The target is an Hpt domain-containing protein from Thiomicrospira, possibly a single domain of it: MSQILDYDNLNMLKDVIGDDLKAILKSFNEITPQLIGQLAQAINQQNAPEVRHHAHTLKGSAANVGAIELPALCYELENMGQAGELKGAEAIFSQIQTSYANLASAVNDYINTEL

The starting binder is a nanobody: QVQLVESGGGLVQAGGSLRLSCAASGRIDSTYVIGWFRQAPGKERDIVAAIAWGSDRTYYADSVKGRFTISRDNAKNTVYLQMNSLKPEDTAVYYCNAVRVLRNGLSGENSWGQGTQVTVSS

In silico complex, binder last:
């Protein structure tokens, strides 16, 4: 199974930015449900520009914390939003929700064991 | 958005040295971490070294500690990787990466260069 988190990247960040990493990871888990909610709303409204925008934001945030799977899923939605074609967006969004649930757990575990 | 251009790769004999450059276009501030990654054929992309733009903090992978040195030149918006005592296993495409680390957990920039080939012959 592919990794949820890039632990080499997180360990690099721990060394380079120090104590700030814990706060950043906690903020990621606190804020990301709101970002996911905004993405869900954009899909429900069939608002392709907003889907692109929110998918782009979630992609970047997830990449910054070392997520592997979630940014790829966000990239798919971002491309759909860019193209103005949202057929299938709900299926990808469902995968995003599952991926974030797994990611949030892995992030909490990393905080508790390494920070 | 920051754009990154790598240079300085090439062919070198084992034991030799190379200096890679990563020139950034656009504004880099203290919220950025600049890193070098490498990818050998058939392998995943691995972190090599990283430096915080706003401090002296650095990171080195165990496989390169003592041989590679990362540095920055703020005036030129450039990060360097000095690679000494090169080994055949250092052969890879080397990529520069810029990550914007935001305190509030919001999305930051994550930019990659196109890569520069380093080949170390025995």
């Amino acid at each position: 199974m592919s990794q949820i988190l890039d632990y080499d990247n997180l360990n690099m960040l721990k060394d380079v930015i120090g104590d700030d990493l814990k706060a950043i990871l906690k903020s990621f888990n606190e804020i990301t449900p709101q970002l996911i909610g905004q993405l869900a709303q954009a899909i429900n409204q069939q608002n392709a520009p907003e889907v692109r925008h929110h998918a782009h934001t979630l992609k970047g945030s997830a990449a910054n914390v070392g997520a592997i799977e979630l940014p790829a899923l966000c990239y798919e939605l971002e491309n759909m939003g860019q193209a103005g074609e949202l057929k299938g967006a709900e299926a990808i969004f469902s995968q995003i929700q599952t991926s974030y649930a797994n990611l949030a757990s892995a992030v909490n575990d990393y905080i508790n064991t390494e920070l | 958005q920051v754009q990154l251009v790598e240079s300085g790769g090439g062919l070198v004999q084992a034991g030799g040295s190379l200096r890679l450059s990563c020139a950034a276009s656009g504004r880099i501030d203290s919220t950025y971490v600049i890193g070098w990654f490498r990818q050998a054929p058939g392998k995943e992309r691995d972190i090599v070294a990283a430096i915080a733009w706003g401090s002296d903090r650095t990171y080195y992978a165990d496989s390169v500690k003592g041989r590679f040195t990362i540095s920055r030149d703020n005036a030129k918006n450039t990060v360097y990787l000095q690679m000494n005592s090169l080994k055949p296993e250092d052969t890879a495409v080397y990529y520069c990466n810029a990550v914007r680390v935001l305190r509030n957990g919001l999305s930051g920039e994550n930019s990659w260069g196109q890569g520069t080939q380093v080949t170390v012959s025995s």

The site is a mostly helical surface of the target. At the start, the nanobody's I47 (framework) and A50 (CDR2) lie against target M12, while V33 (CDR1) and R57 (CDR2) meet target V16, and Y59 (CDR2) covers target M12 and D15. In CDR3, V101 rests on target I24, and S107 makes a backbone hydrogen bond to target S61. Numbering is sequential along each chain rather than following an antibody scheme.

All structures and binding changes here come from computer prediction, not from the lab. Each round mutates the working design, the best one so far.

Is it true that N104R and G108S, both in CDR3, change binding very little? No, predicted binding improves greatly, and the pair becomes the working design. R104 only grazes target S27, much as the asparagine grazed S27 and I31. G108 had no steady partner, but S108 sits against target G60, where the lack of a side chain leaves room for a close approach. Nearby, binder R103 gains contact with target D20, L106 reaches target F28, and E109 forms a backbone hydrogen bond to target N64. The loop seems better seated, though this round cannot apportion the credit.

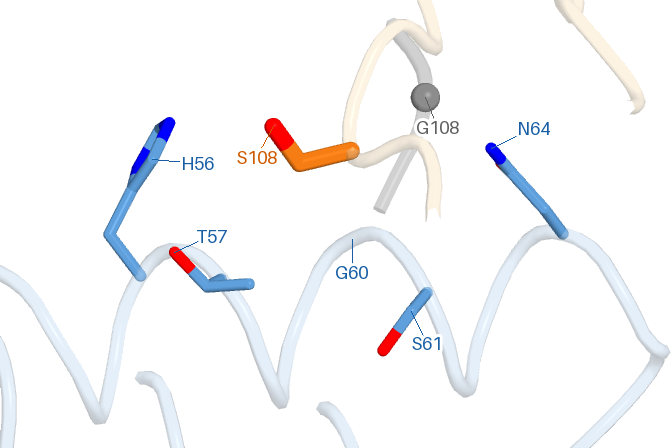
G108S near target H56, T57, G60, S61 and N64, with the old side chain in gray, the new one in orange and target residues in blue. In every panel, a dashed line is a polar contact in that particular model; the text goes by what most predictions agree on, which may be fewer bonds.

Is V101I, in CDR3, expected to keep, gain or lose binding? It is predicted to gain, and is carried forward. Valine touched target I24, whereas isoleucine also reaches I17 and N64, and binder V33 picks up target I17 too. One extra carbon on a branched, nonpolar side chain probably fills the space beside the two target isoleucines more completely.

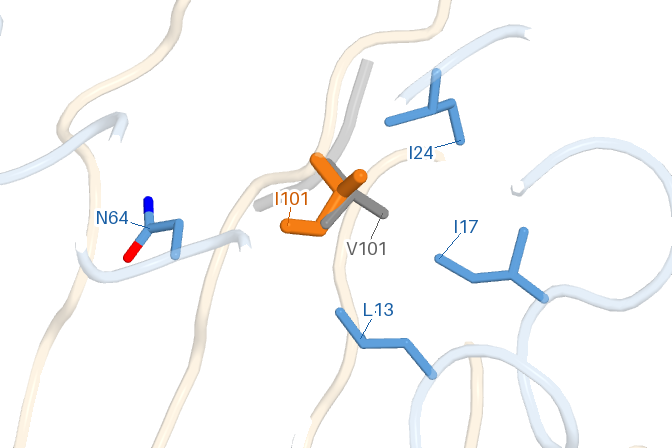
V101I beside target L13, I17, I24 and N64.

May I ask whether S107D, in CDR3, is bad news for binding? Yes, the prediction is much worse, so serine stays. In the working design S107 has a backbone hydrogen bond to target N64, but aspartate finds no lasting contact. Binder V33, I101 and L106 also lose target I17, N64 and F28, respectively. A backbone bond depends on the loop's position, and a charged side chain that prefers water may pull it out of place.

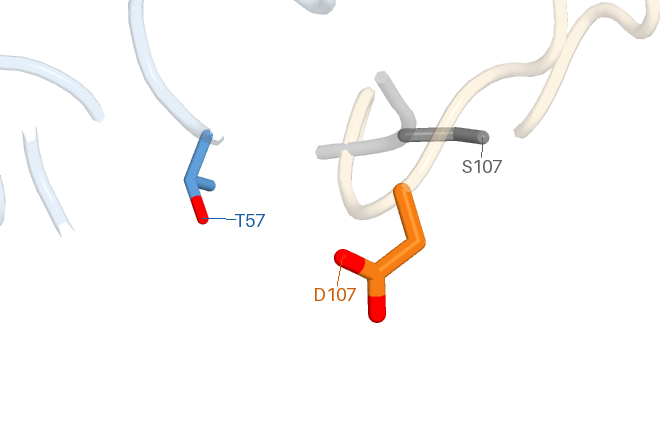
S107D with target T57.

Is G105Y, in CDR3, worth synthesizing, judging by its predicted binding? No, it is expected to bind far worse, and it is dropped. Glycine brushed target S27 and I31. Tyrosine settles against I31, and binder I47, Y59 and L106 gain target D8, N11 and N64, respectively. However, I101 loses target I24 and N64, and V33 loses target I17. The binder appears to shift, trading more valuable contacts for the new ones.

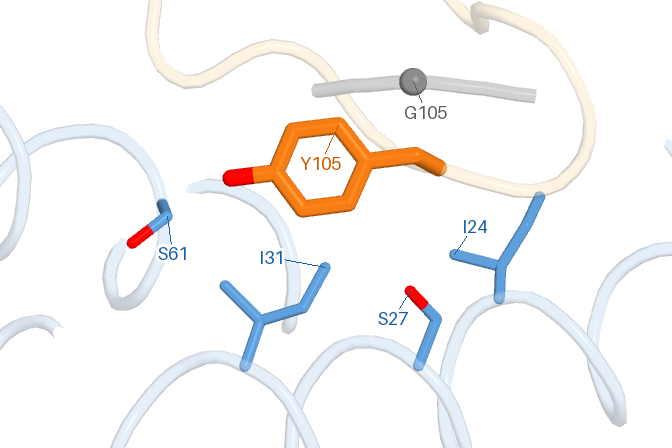
G105Y near target I24, S27, I31 and S61, with the old binder laid onto the new pose.

Is it true that G105L makes little difference? No, modelled binding deteriorates sharply, and glycine is retained. Leucine has no steady target contact in place of glycine's light ones. Binder Y59 gains target N11, but V33 loses target I17, I101 loses target N64, and R103 loses its salt bridge to target D20. Since both an aromatic and an aliphatic replacement fare badly, the loop may need glycine's small size or backbone freedom.

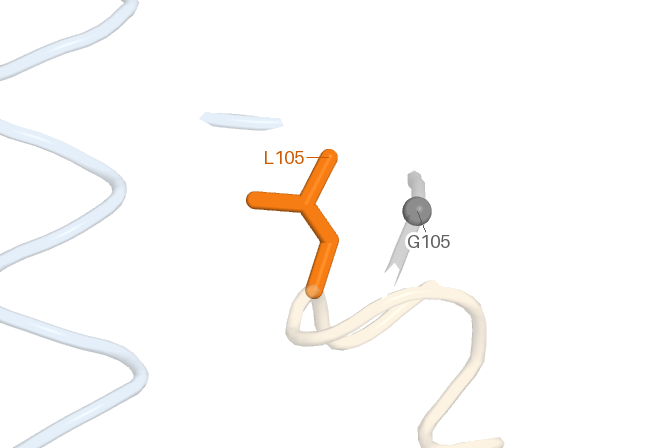
G105L, with the old binder laid onto the new pose and no target residue close enough to be drawn.

Should R57Q in CDR2, together with N110V in CDR3, keep, gain or lose binding? A large loss is predicted, and the pair is set aside. Binder R57 lay along target V16 and hydrogen-bonded to the backbone of D15, while N110 bonded to target N64. The variant cannot be placed on the target with confidence, so its contacts are unknown. Glutamine is shorter than arginine and valine has no hydrogen-bonding side chain, so either could be responsible.

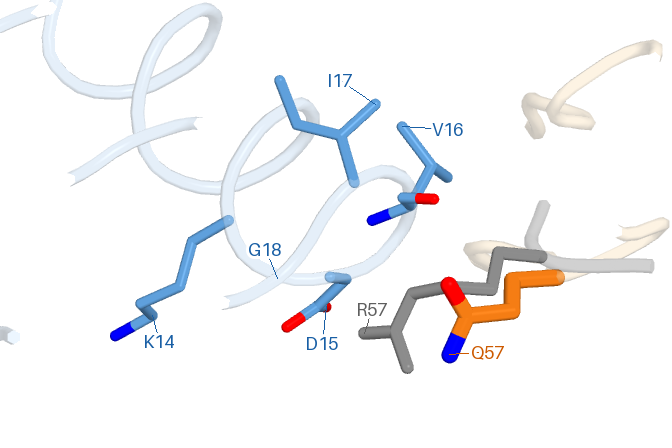
R57Q near target K14, D15, V16, I17 and G18.

Are V33I in CDR1 and R104G in CDR3 bad news for binding? Yes, the computed result is far worse, and neither is kept. V33 touched target M12, V16 and I17, but isoleucine holds only V16 and I17. G104 skims target S27 and I31, where arginine skimmed S27. Binder I101, L106 and S108 lose target I17, F28 and G60, respectively. Crowding at 33 or a looser loop at 104 could each explain this.

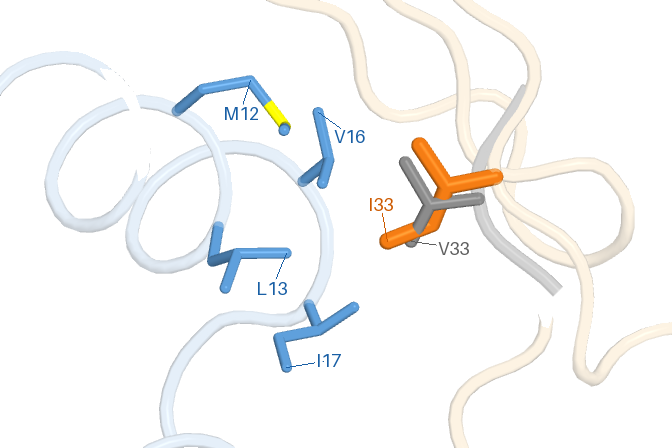
V33I among target M12, L13, V16 and I17.

Would S108G, restoring the original CDR3 glycine, be worth making? No, it is expected to bind much worse, so serine remains. Close contact with target G60 fades to a faint touch on G60 and N64. Binder R57 gains a hydrogen bond to the backbone of target V16, but E109 loses its bond to target N64, L106 loses target I31, and V33 loses target I17. This isolates one of the first round's mutations and suggests that S108 helps seat the surrounding loop. The value of R104 alone remains unknown.

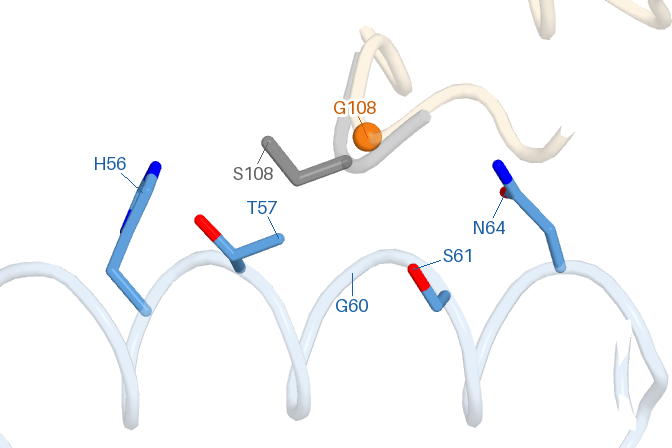
S108G near target H56, T57, G60, S61 and N64.

Is it true that R57P, in CDR2, leaves binding about the same? No, the prediction worsens greatly, and arginine stays. No reliable binding arrangement emerges. Proline cannot supply arginine's hydrogen bond to the backbone of target D15 or its long contact with V16. It also constrains the binder's own backbone, so lost contacts and a distorted loop are both plausible causes.

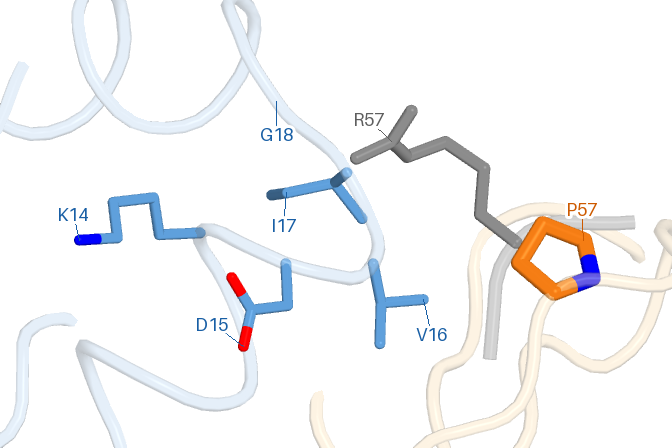
R57P near target K14, D15, V16, I17 and G18.

Do I51P in CDR2 and G105I in CDR3 keep, gain or lose binding? They are predicted to lose a great deal, and are discarded. I51 lightly touched target V16, and G105 target S27 and I31, while the variant's position on the target is uncertain. Proline may disturb the strand entering CDR2, and isoleucine again puts bulk at 105, but the two effects cannot be separated.

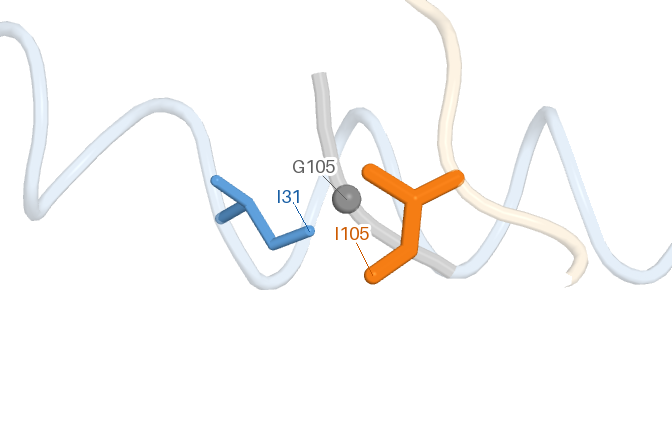
G105I beside target I31.

Might R103V with E109R, both in CDR3, be bad news? Yes, predicted binding falls steeply, and the working design is unchanged. Valine gives up the salt bridge to target D20, instead touching target I24 and making a backbone hydrogen bond to S27. R109 has no stable contact to replace glutamate's backbone bond to target N64. Binder V33 and I101 both lose target I17, and I101 loses N64 as well. The new contacts apparently do not compensate, though neither mutation can be singled out.

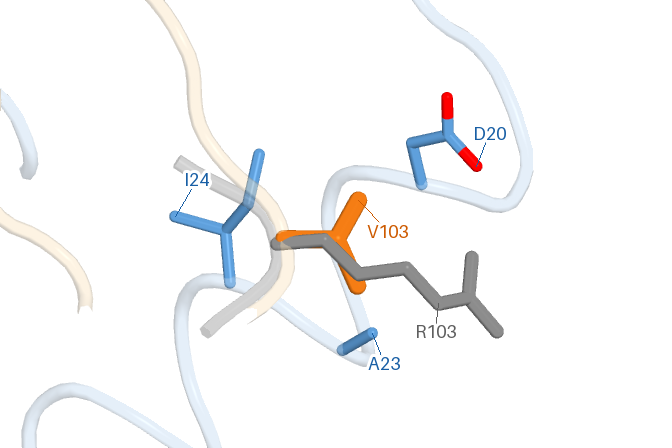
R103V near target D20, A23 and I24.

Is a variant with I51M and A52L, in CDR2, worth synthesizing? Yes, it is predicted to bind better, and it becomes the working design. M51 just grazes target V16, as isoleucine did, and L52 rests against V16, as alanine did. Leucine could cover that nonpolar side chain more fully, but the unchanged contacts do not explain the gain or show which mutation provides it.

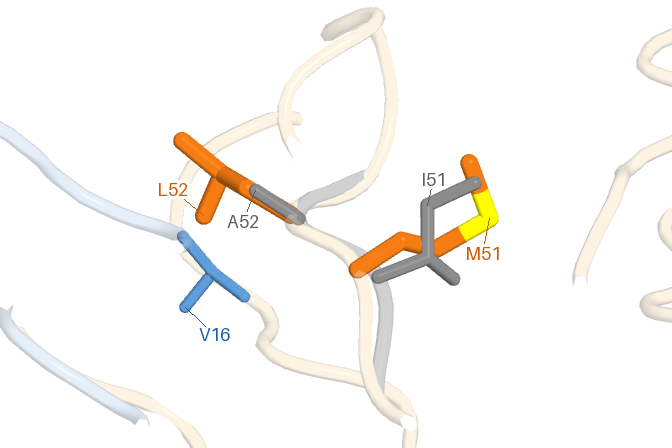
A52L and I51M beside target V16.

Is it true that V99L, in CDR3, hardly affects binding? No, modelled binding drops a long way, so valine is kept. V99 sat against target N64, whereas leucine only brushes target L13. Binder I101 loses target I24 and N64, and V33 loses target I17. A single added carbon and a different branch point seem enough to unsettle the neighboring contacts.

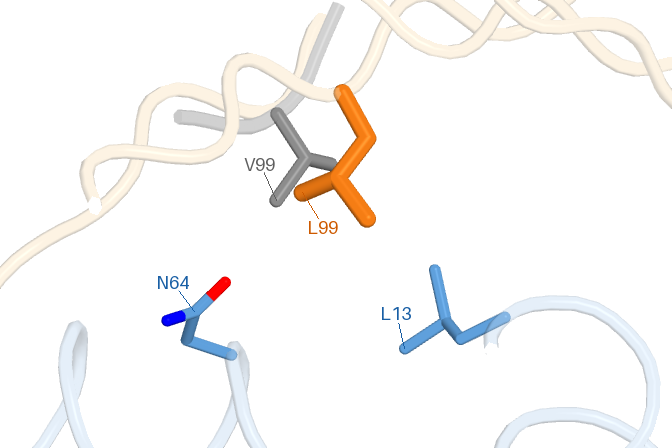
V99L with target L13 and N64.

Are V99H and L102F, both in CDR3, expected to keep, gain or lose binding? A large loss is predicted, and both are left behind. Histidine reduces valine's firm contact with target N64 to a glancing one with A63 and N64. F102 skims target I24 and N64, adding little to leucine's slight touch on I24. Binder V33, I101 and L106 lose target I17, I24 and F28, respectively. This fits a need for a compact residue at 99, although phenylalanine may contribute.

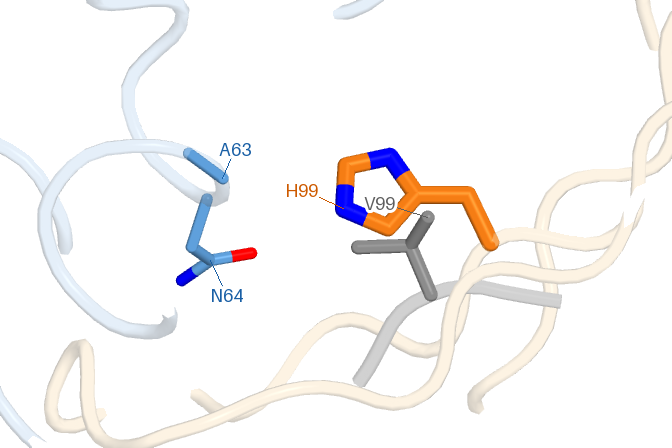
V99H near target A63 and N64.

Is G105L bad news now that M51 and L52 are present? Yes, the prediction is again far worse, and glycine stays. Leucine only grazes target I31, where glycine grazed S27 and I31, and no other contacts change. That small difference does not account for the drop, but the result agrees with the idea that the loop's shape depends on glycine.

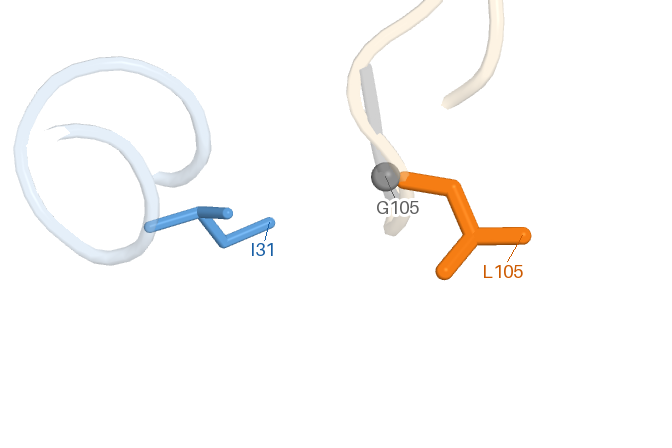
G105L beside target I31.

Is R57Q in CDR2, combined with L102W in CDR3, worth making? No, it is expected to bind much worse, and is not adopted. R57 engaged target V16 and the D15 backbone, and L102 lightly touched target I24, but the variant yields no trustworthy complex. Every variant lacking R57 has this problem, which points toward the arginine. Still, glutamine is never tried alone, and tryptophan's bulk could also interfere.

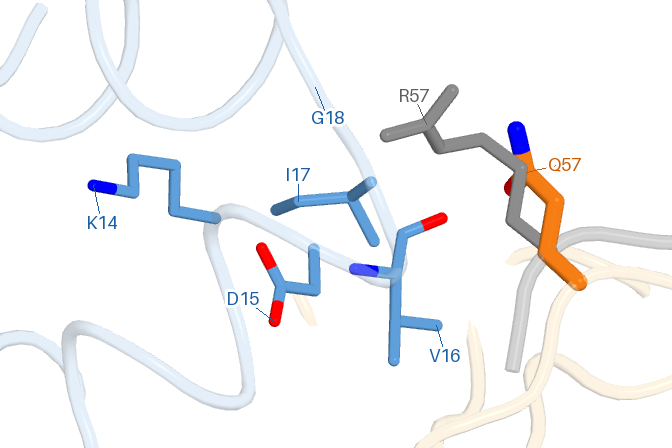
R57Q with target K14, D15, V16, I17 and G18.

The best design overall carries I51M, A52L, V101I, N104R and G108S, has a confidently modelled interface, and is predicted to bind far better than the start: QVQLVESGGGLVQAGGSLRLSCAASGRIDSTYVIGWFRQAPGKERDIVAAMLWGSDRTYYADSVKGRFTISRDNAKNTVYLQMNSLKPEDTAVYYCNAVRILRRGLSSENSWGQGTQVTVSS

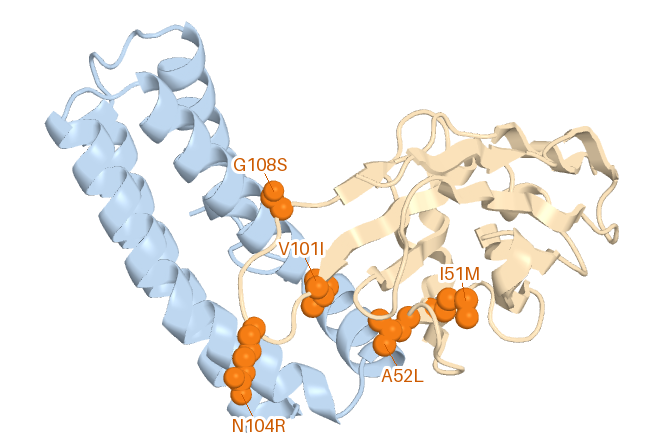
The whole final complex, with the target in pale blue, the binder in pale orange and the side chains that differ from the start as orange spheres.

What does this target want from a binder? The predictions favor well-fitted nonpolar side chains over target M12, L13, V16, I17 and I24. Binder V33 and I101 are central there, supported by A50, L52 and Y59, with M51 accompanying L52. Binder L106 covers target F28, I31, L35 and S61. Around these contacts, the predictions favor arginine at 57 for target V16 and the D15 backbone, and arginine at 103 for a salt bridge to target D20. Target N64 is a hub, meeting compact V99 and I101 and making hydrogen bonds with N110 and the backbone at S107 and E109. A small serine at 108 suits the close approach to target G60.

The predictions argue against bulk at binder position 105, larger residues at 99, aspartate at 107, a return to glycine at 108, and replacing R57. A new contact is of little use if it dislodges others, and many of the poorer variants lose the hold of V33 or I101 on target I17 and I24.